Engineer: The target is a metal-binding protein from unclassified Eubacteriales, possibly just one domain of it, and the binder is a 69-residue minibinder.

Target sequence: MNQFINEIIECYDVNYGSISVNLIVFNRELIKYCEMNSCGNYGRNYMCPPFIGETESNIAKIKQYNNAIVFQKVYQLEDSYDYDGMMDGQKQFKEIVQKIKEKAEIRFDDSFILGVGGCKLCSSCAVQKSMPCRYPQKAVSSLESYCIDVSQLAGVCNLNYINGLNIVTYFGTLFLK

Starting binder: RDDDVEFFFISLPDEDGEEVFFLVVVFRDDGKRRLRIFEIDGDGDEPSFRDLDKLSPRLLQKILYLMFN

Predicted starting complex, target first:
């Protein structure tokens, strides 16, 4: 475990905190914000509600793991209004999450990862045509779709939720037995 | 797209659990996409929009996370 954590930190330059899964606070109200469709992903891909599954089943899945490695990466923006910088940072972070997922699957028999934002593996998700997911082994859901508030999570694992002005911080979590 | 203006309606609970609503406007300025955020005041029948020209970093981060999900 510690060698794996050190490898991730060196390769991807992320900050991290390790906690027991039983310290994670679940906020079921986060699902209603997904239902409001403010991000446009509700009902449009397999990794978002409602197709991600029932809320209590998803929480129970997380609780089958013992350890959570919470990681973050800080992205500098040109100013606090730099939407392109925010989106570029998110894209870069999704790539890091995918690489951490792949490394974890090589090292561990049972692992699970959550990241930021809706699934972006396909330009249009197969669910919209009632077809099976094209990449079920690569798809990643957001922490919020599993009822995990990243501001509370950062506090539990002693990571800074806010890392300064003109900065955005993205979070992911790797769950291990 | 050169005249892309996107709008997002975002709600967050405040410290007391009451819903606060925001309008996020994403627009193109000099070839770059930028955002402005307005708080929506719903007192009475006519909502008003207050420009949040000085966003706290915490509020901005929370709003962005709701826009991305």
């Amino acid at each position: 475990m510690n060698q794996f954590i050190n490898e991730i930190i060196e390769c991807y330059d992320v900050n991290y905190g390790s906690i027991s899964v039983n310290l994670i606070v679940f906020n079921r109200e986060l699902i209603k914000y997904c239902e409001m469709n403010s991000c446009g992903n509700y009902g449009r891909n397999y990794m978002c509600p409602p197709f991600i599954g029932e809320t209590e089943s998803n929480i129970a899945k997380i609780k089958q793991y013992n350890n959570a490695i919470v990681f973050q990466k800080v992205y500098q923006l040109e100013d606090s209004y730099d939407y392109d910088g925010m989106m570029d940072g998110q894209k870069q972070f999704k790539e890091i999450v995918q690489k951490i997922k792949e490394k974890a699957e090589i090292r561990f028999d049972d692992s699970f990862i959550l990241g930021v934002g809706g699934c972006k593996l396909c330009s249009s998700c197969a669910v919209q045509k009632s077809m099976p997911c094209r990449y079920p082994q690569k798809a990643v859901s957001s922490l919020e779709s599993y009822c995990i508030d990243v501001s509370q999570l950062a506090g539990v694992c002693n990571l800074n939720y806010i890392n300064g002005l003109n900065i955005v911080t993205y979070f992911g979590t790797l769950f291990l037995k | 797209r050169d005249d892309d203006v996107e709008f997002f309606f975002i709600s967050l609970p405040d410290e007391d659990g009451e819903e606060v609503f925001f309008l996020v406007v994403v627009f193109r300025d000099d070839g770059k996409r930028r955002l402005r955020i307005f708080e929506i005041d719903g007192d009475g029948d006519e909502p008003s929009f207050r420009d949040l020209d000085k966003l706290s970093p915490r509020l901005l981060q929370k709003i962005l996370y709701l826009m991305f999900n």

Where does the binder sit?

Analyst: Its third strand pairs with the target's backbone around Y81, Y83 and D84, near acidic E78 and D79. Its helix lies against target M86, Y161, I162 and Y170, and its first two strands reach target Y33. All structures and binding effects here come from prediction, not measurement.

Engineer: Does the R33Q/Y65D/L66R/N69Q variant enhance binding?

Analyst: Yes, predicted binding improves, and this becomes the baseline. Binder Q33 keeps the strand pairing and adds a hydrogen bond to target D84. On the helix, R66 settles against target Y33, while terminal Q69 packs on C34 and E144. D65 gives up the tyrosine's broad packing and sits near like-charged E144, but hydrogen-bonds to Y161. No single mutation can be credited.

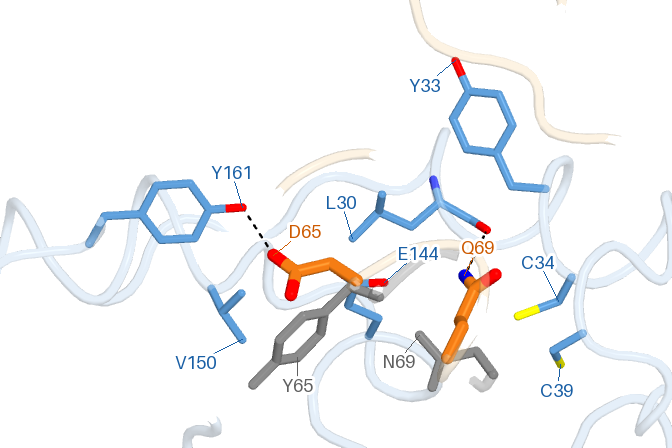
N69Q and Y65D near target C34, E144 and Y161, with old side chains gray, new ones orange and target residues blue. Here and below, any dashes link polar atoms that lie close in one sampled model; a bond that most other predictions lack is treated as absent in the text.

Engineer: Should I expect E6S/F21Y/R34D/L60A to leave binding intact, or change it?

Analyst: Expect a large change for the worse. Binder R34, on the third strand, forms a salt bridge with target D79, and aspartate probably turns that attraction into repulsion. S6 loses its hold on target Y83, A60 no longer reaches S80 and Y81, and Y21 makes no steady contact.

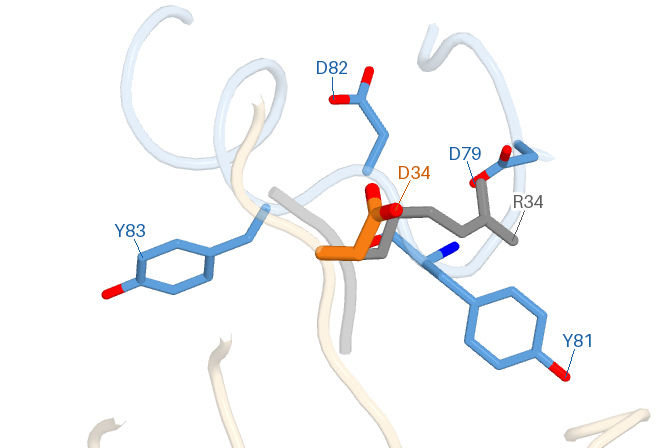
R34D beside target D79 and Y81.

Engineer: Is E19Q/L35F expected to keep, gain or lose binding?

Analyst: It is likely to lose binding. On the second strand, Q19 still hydrogen-bonds to target Y33, but without a charge it cannot form the salt bridge to target K32. Binder F35 keeps the leucine's contacts, so the missing charge is the more visible explanation.

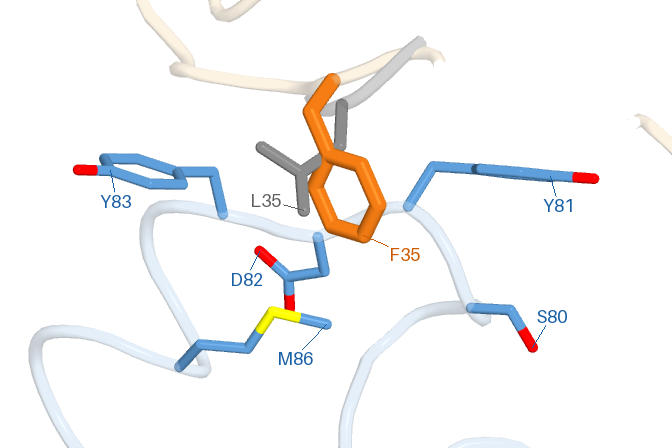
L35F among target Y81, Y83 and M86.

Engineer: Does F21W/P57N strengthen binding?

Analyst: No, predicted binding weakens. Binder W21 now packs against target M36, and N57, early in the helix, against I162, where the old residues only grazed them. Binder F9 and L55 lose their packing on target M36 and Y81, so the additions may merely displace existing contacts.

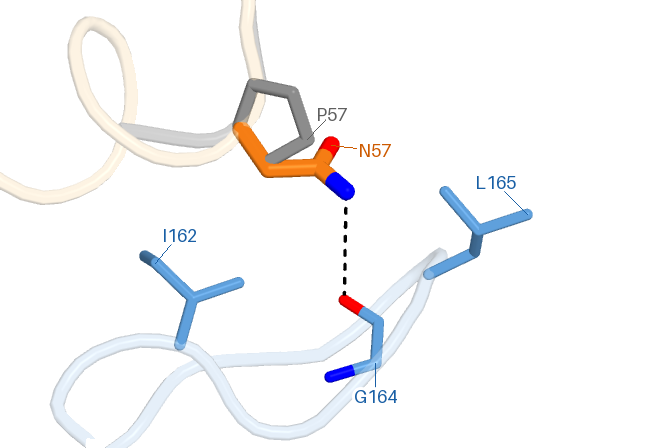
P57N near target I162, G164 and L165.

Engineer: Would E6I/S11G/L60M/F68Y change binding?

Analyst: Yes, for the worse in the model. Binder F68, at the helix's end, nestles among target Y83, M86, M87, Q90 and Y170. Tyrosine hydrogen-bonds to Y83 but packs only on M87, suggesting its hydroxyl suits this largely nonpolar pocket poorly. I6, G11 and M60 also lose most or all of their contact.

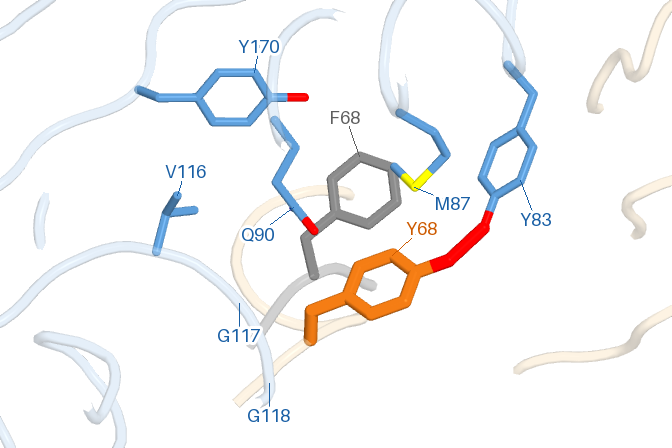
F68Y near target Y83, M87, Q90 and Y170.

Engineer: Does Q33Y/R66W keep, gain or lose binding?

Analyst: It is predicted to lose. Binder Y33 preserves the strand pairing but drops the glutamine's hydrogen bond to target D84. W66 spreads across target L30, Y33, C34 and E144, while binder E19 loses its hydrogen bond to that same tyrosine. Broader packing does not ensure a better design.

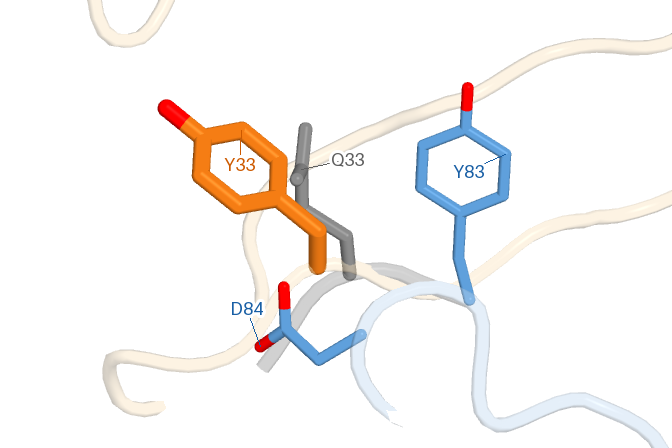
Q33Y against target Y83 and D84.

Engineer: Does S11L/V26I/Q33Y/Q61H enhance binding?

Analyst: No, predicted binding is about the same. Binder L11 and I26 keep their predecessors' partners, and H61 stays on target Y161 and I162, trading a hydrogen bond to T169 for packing on I167. Q33Y recurs without a net penalty, so either R66W caused the previous loss or something compensates here.

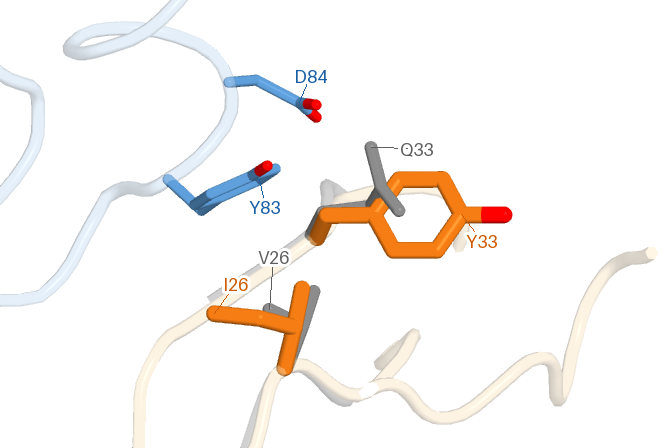
Q33Y and V26I beside target Y83 and D84.

Engineer: Should I expect D53Y/R58Y to alter binding?

Analyst: Expect it to stay roughly intact, so the baseline stands. Binder Y58 packs on target Y161 and I162 as arginine does, suggesting that position supplies surface more than charge. In the loop, Y53 gains a backbone hydrogen bond to target Y81, while binder L55 loses its packing there.

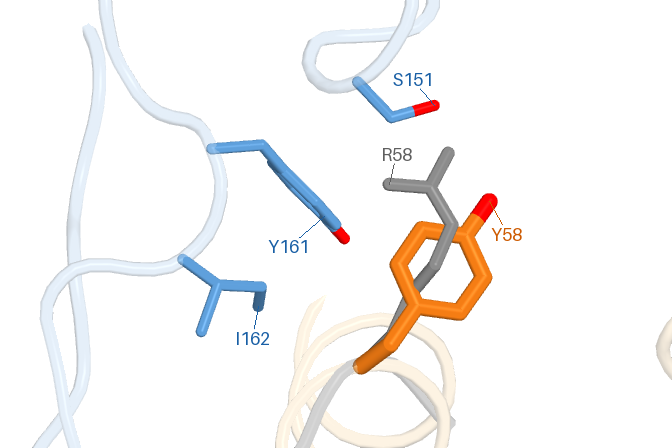
R58Y beside target Y161 and I162.

Engineer: Is E19I/K62W likely to keep, gain or lose binding?

Analyst: The prediction is a loss. Nonpolar I19 abandons target K32 and Y33. On the helix, W62 gives up the lysine's salt bridge to target D149, its hydrogen bond to S151 and its packing on Y161. Either mutation could be responsible.

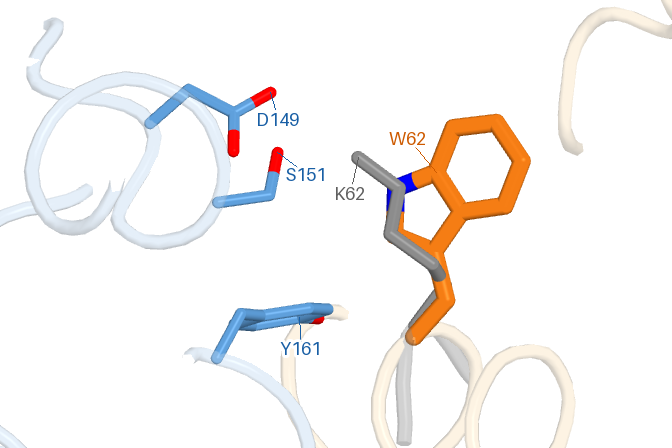
K62W near target D149, S151 and Y161.

Engineer: Does S11H/L60S/R66E/F68M improve binding?

Analyst: No, modelled binding falls. Binder M68 keeps target M86, M87 and Q90 but loses Y83 and Y170, so a flexible chain seems an incomplete substitute for the ring. Small, polar S60 only brushes target S80, and E66 leaves target Y33. Both E66 and H11 gain hydrogen bonds to N37, apparently too little to compensate.

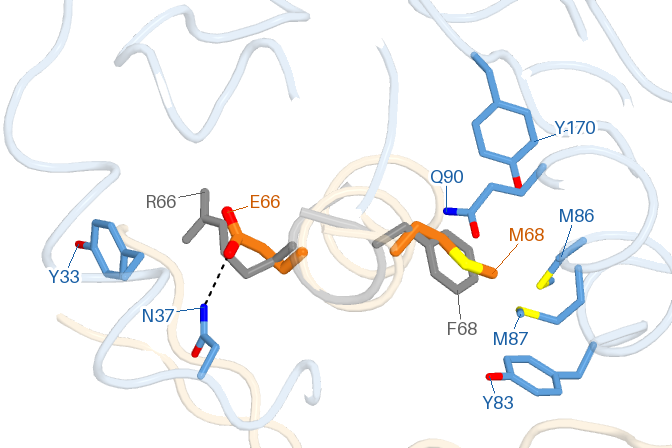
F68M and R66E with target Y33, N37, Y83, M87 and Y170.

Engineer: Would R34L/F68Y leave binding intact?

Analyst: No, expect it to worsen. Binder L34 cannot form the salt bridge to target D79. Y68 again hydrogen-bonds to target Y83 while losing M86, Q90 and Y170. The recurrence supports phenylalanine as the better fit, though neither mutation is isolated.

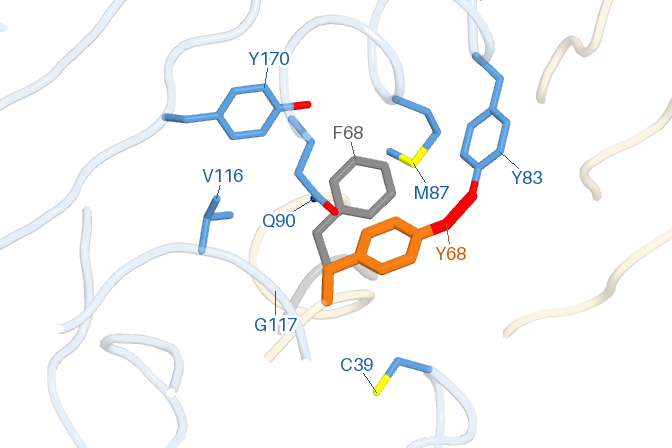
F68Y among target Y83, M87, G117 and Y170.

Engineer: Does Q61G/Q69R keep, gain or lose binding?

Analyst: It probably loses, going by the model. Glycine removes the side chain that packs on target Y161 and I162 and hydrogen-bonds to T169's backbone; it also tends to destabilize helices. Binder R69 packs on target V116 and E144 but lacks the glutamine's hydrogen bonds to L30 and S142.

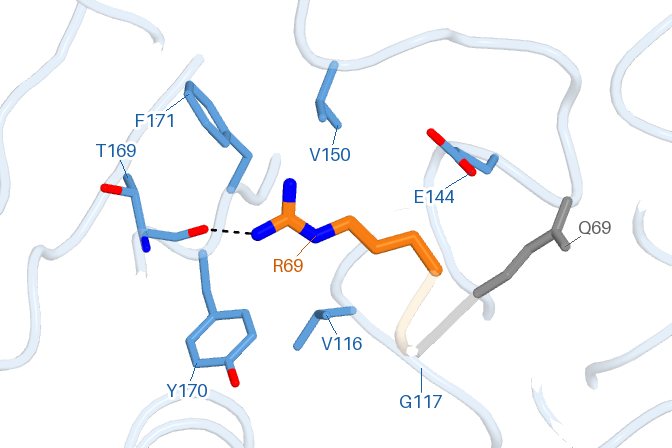
Q69R near target V116, E144 and F171.

Engineer: Does S11K/I37L/L60Y/L64P enhance binding?

Analyst: No, predicted binding drops sharply. Binder L64 rests on target M86, while P64 touches Y170 instead. Proline lacks a backbone amide hydrogen and may distort the helix. K11 loses target M36, and L37 loses Y81. Y60 reaches widely, including target L77 and V168, without rescuing the variant.

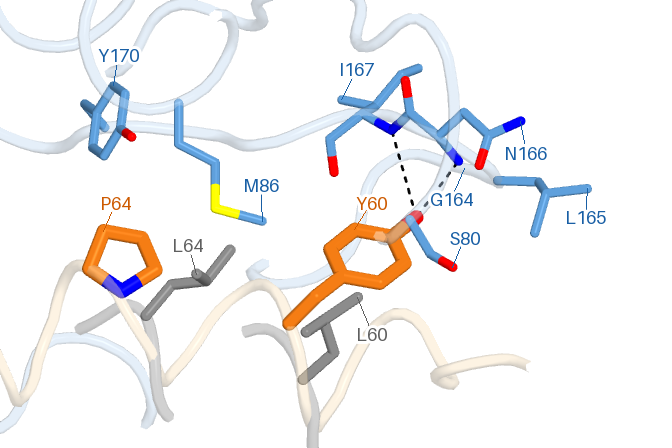
L60Y and L64P near target S80, M86, I167 and Y170.

Engineer: Should I expect I10L/L12F/E19A/K54L to change binding?

Analyst: Yes, the computed change is for the worse. Binder positions 10, 12 and 54 stay at the interface's fringe before and after. Alanine at 19 loses both target K32 and Y33. With the glutamine and isoleucine variants, this suggests the glutamate matters.

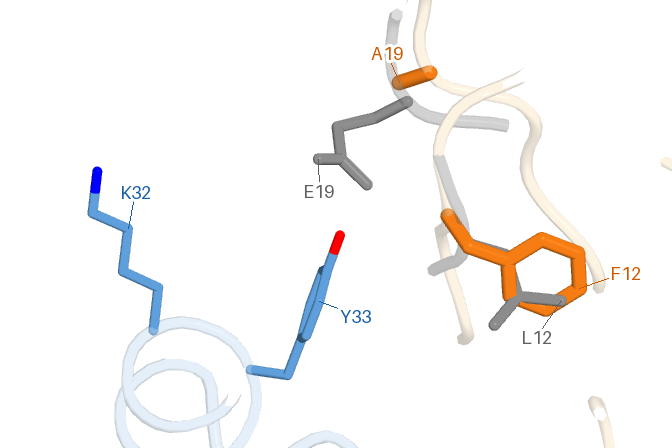
E19A and L12F near target K32 and Y33.

Engineer: Is R34N/L55W/Q61F/Q69H expected to keep, gain or lose binding?

Analyst: It is expected to lose heavily. Binder N34 loses the salt bridge to target D79, F61 the hydrogen bond to T169, and H69 those to L30 and S142. W55 and F61 add packing, but bulk seems a poor exchange for these polar links.

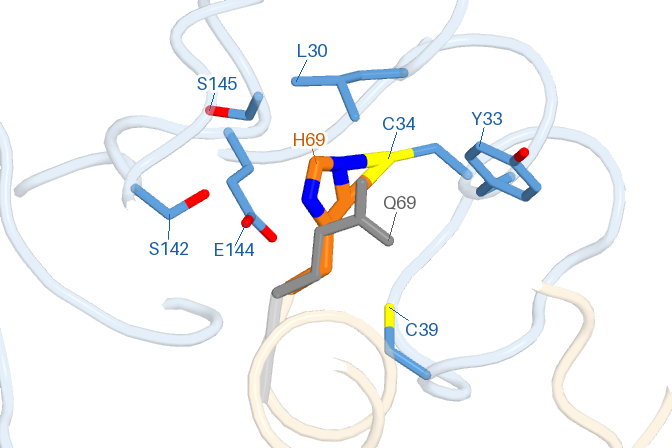
Q69H near target C34, C39, S142 and E144.

Engineer: Does K32Y/L60W strengthen binding?

Analyst: No, the model shows far weaker binding. Replacing the binder's K32 removes the third strand's salt bridge to target E78. W60 stays on target S80 but trades Y81 for M86, and binder I37 also loses Y81. The lost charge and a crowded fit may both contribute.

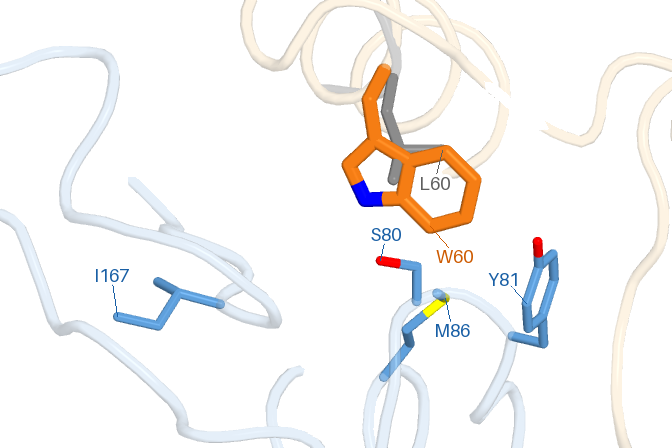
L60W beside target S80, Y81 and M86.

Engineer: Would F9E/Q33V/R34D/L35V preserve binding or change it?

Analyst: Change it, with a predicted decline. Valine usually suits strands, yet binder V33 and V35 lose the backbone pairing with target Y81, Y83 and D84. The salt bridges to D79 and E78 go too, suggesting the whole strand edge shifts. On the first strand, E9 loses its packing on target M36.

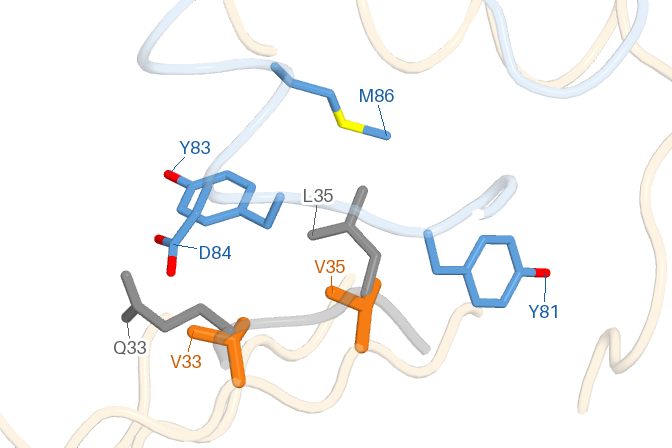
Q33V and L35V along target Y81, Y83, D84 and M86.

Engineer: Is K62Q/M67L likely to keep, gain or lose binding?

Analyst: It is predicted to gain, and becomes the baseline. The local contacts do not explain why: binder Q62 surrenders its links to target D149 and S151, and L67, like the methionine, is peripheral. Binder L52 and K54 gain backbone hydrogen bonds to target Y81, perhaps reflecting better seating. The lysine's salt bridge appears dispensable, which points toward E19I or tryptophan's bulk in the earlier E19I/K62W loss.

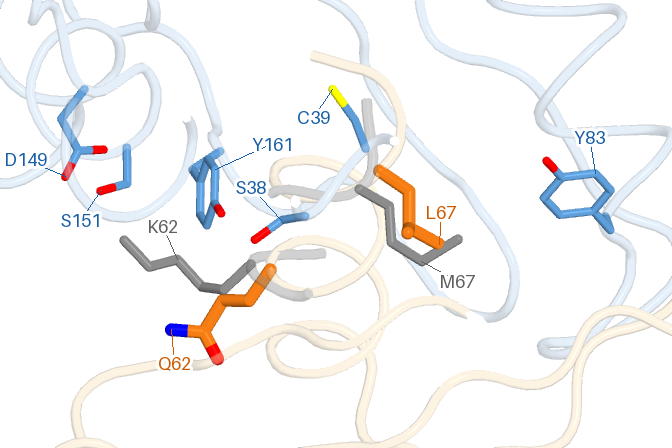
K62Q and M67L with target S38, C39, D149 and Y161.

Engineer: Which design is best overall?

Analyst: That one, carrying R33Q/K62Q/Y65D/L66R/M67L/N69Q. Its predicted binding is far better than the starting binder's, and its interface is confidently modelled.

Final binder: RDDDVEFFFISLPDEDGEEVFFLVVVFRDDGKQRLRIFEIDGDGDEPSFRDLDKLSPRLLQQILDRLFQ

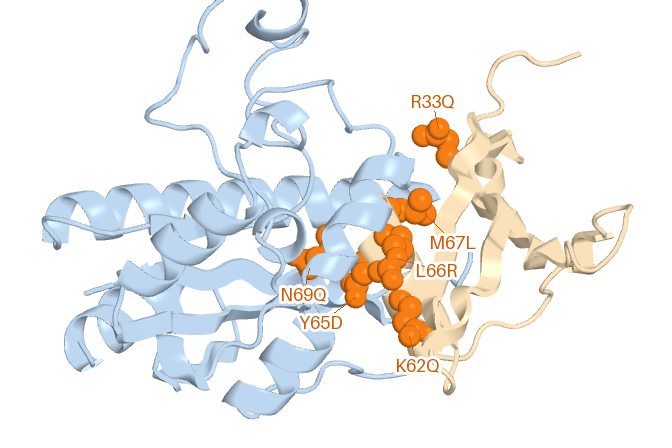
The final complex, with the target pale blue, the binder pale orange and side chains that differ from the start as orange spheres.

Engineer: What does this target want from a binder?

Analyst: The predictions favor a strand edge paired with target Y81, Y83 and D84 through binder Q33 and L35. Beside it, they favor positive side chains at binder 32 and 34, facing target E78 and D79. On the second strand they favor glutamate at 19, against target Y33, although its salt bridge to target K32 is absent from the final model.

Along the binder's helix, they favor medium-sized nonpolar L60 near target L77 and V168, L64 on M86 and Y170, and F68 in the pocket lined by Y83, M86, M87, Q90 and Y170. Glutamines at 61 and 69 hydrogen-bond to the target's backbone, and R66 rests on target Y33. Binder positions 53 and 58 appear tolerant, and 62 needs no charge.

The predictions argue against removing the charges at binder 19, 32 or 34, disrupting the strand pairing, placing proline or glycine within the helix, replacing L60 or F68, and adding aromatic bulk merely for more contact. Every variant combines mutations, so these preferences remain inferences, firmest where the pattern recurs.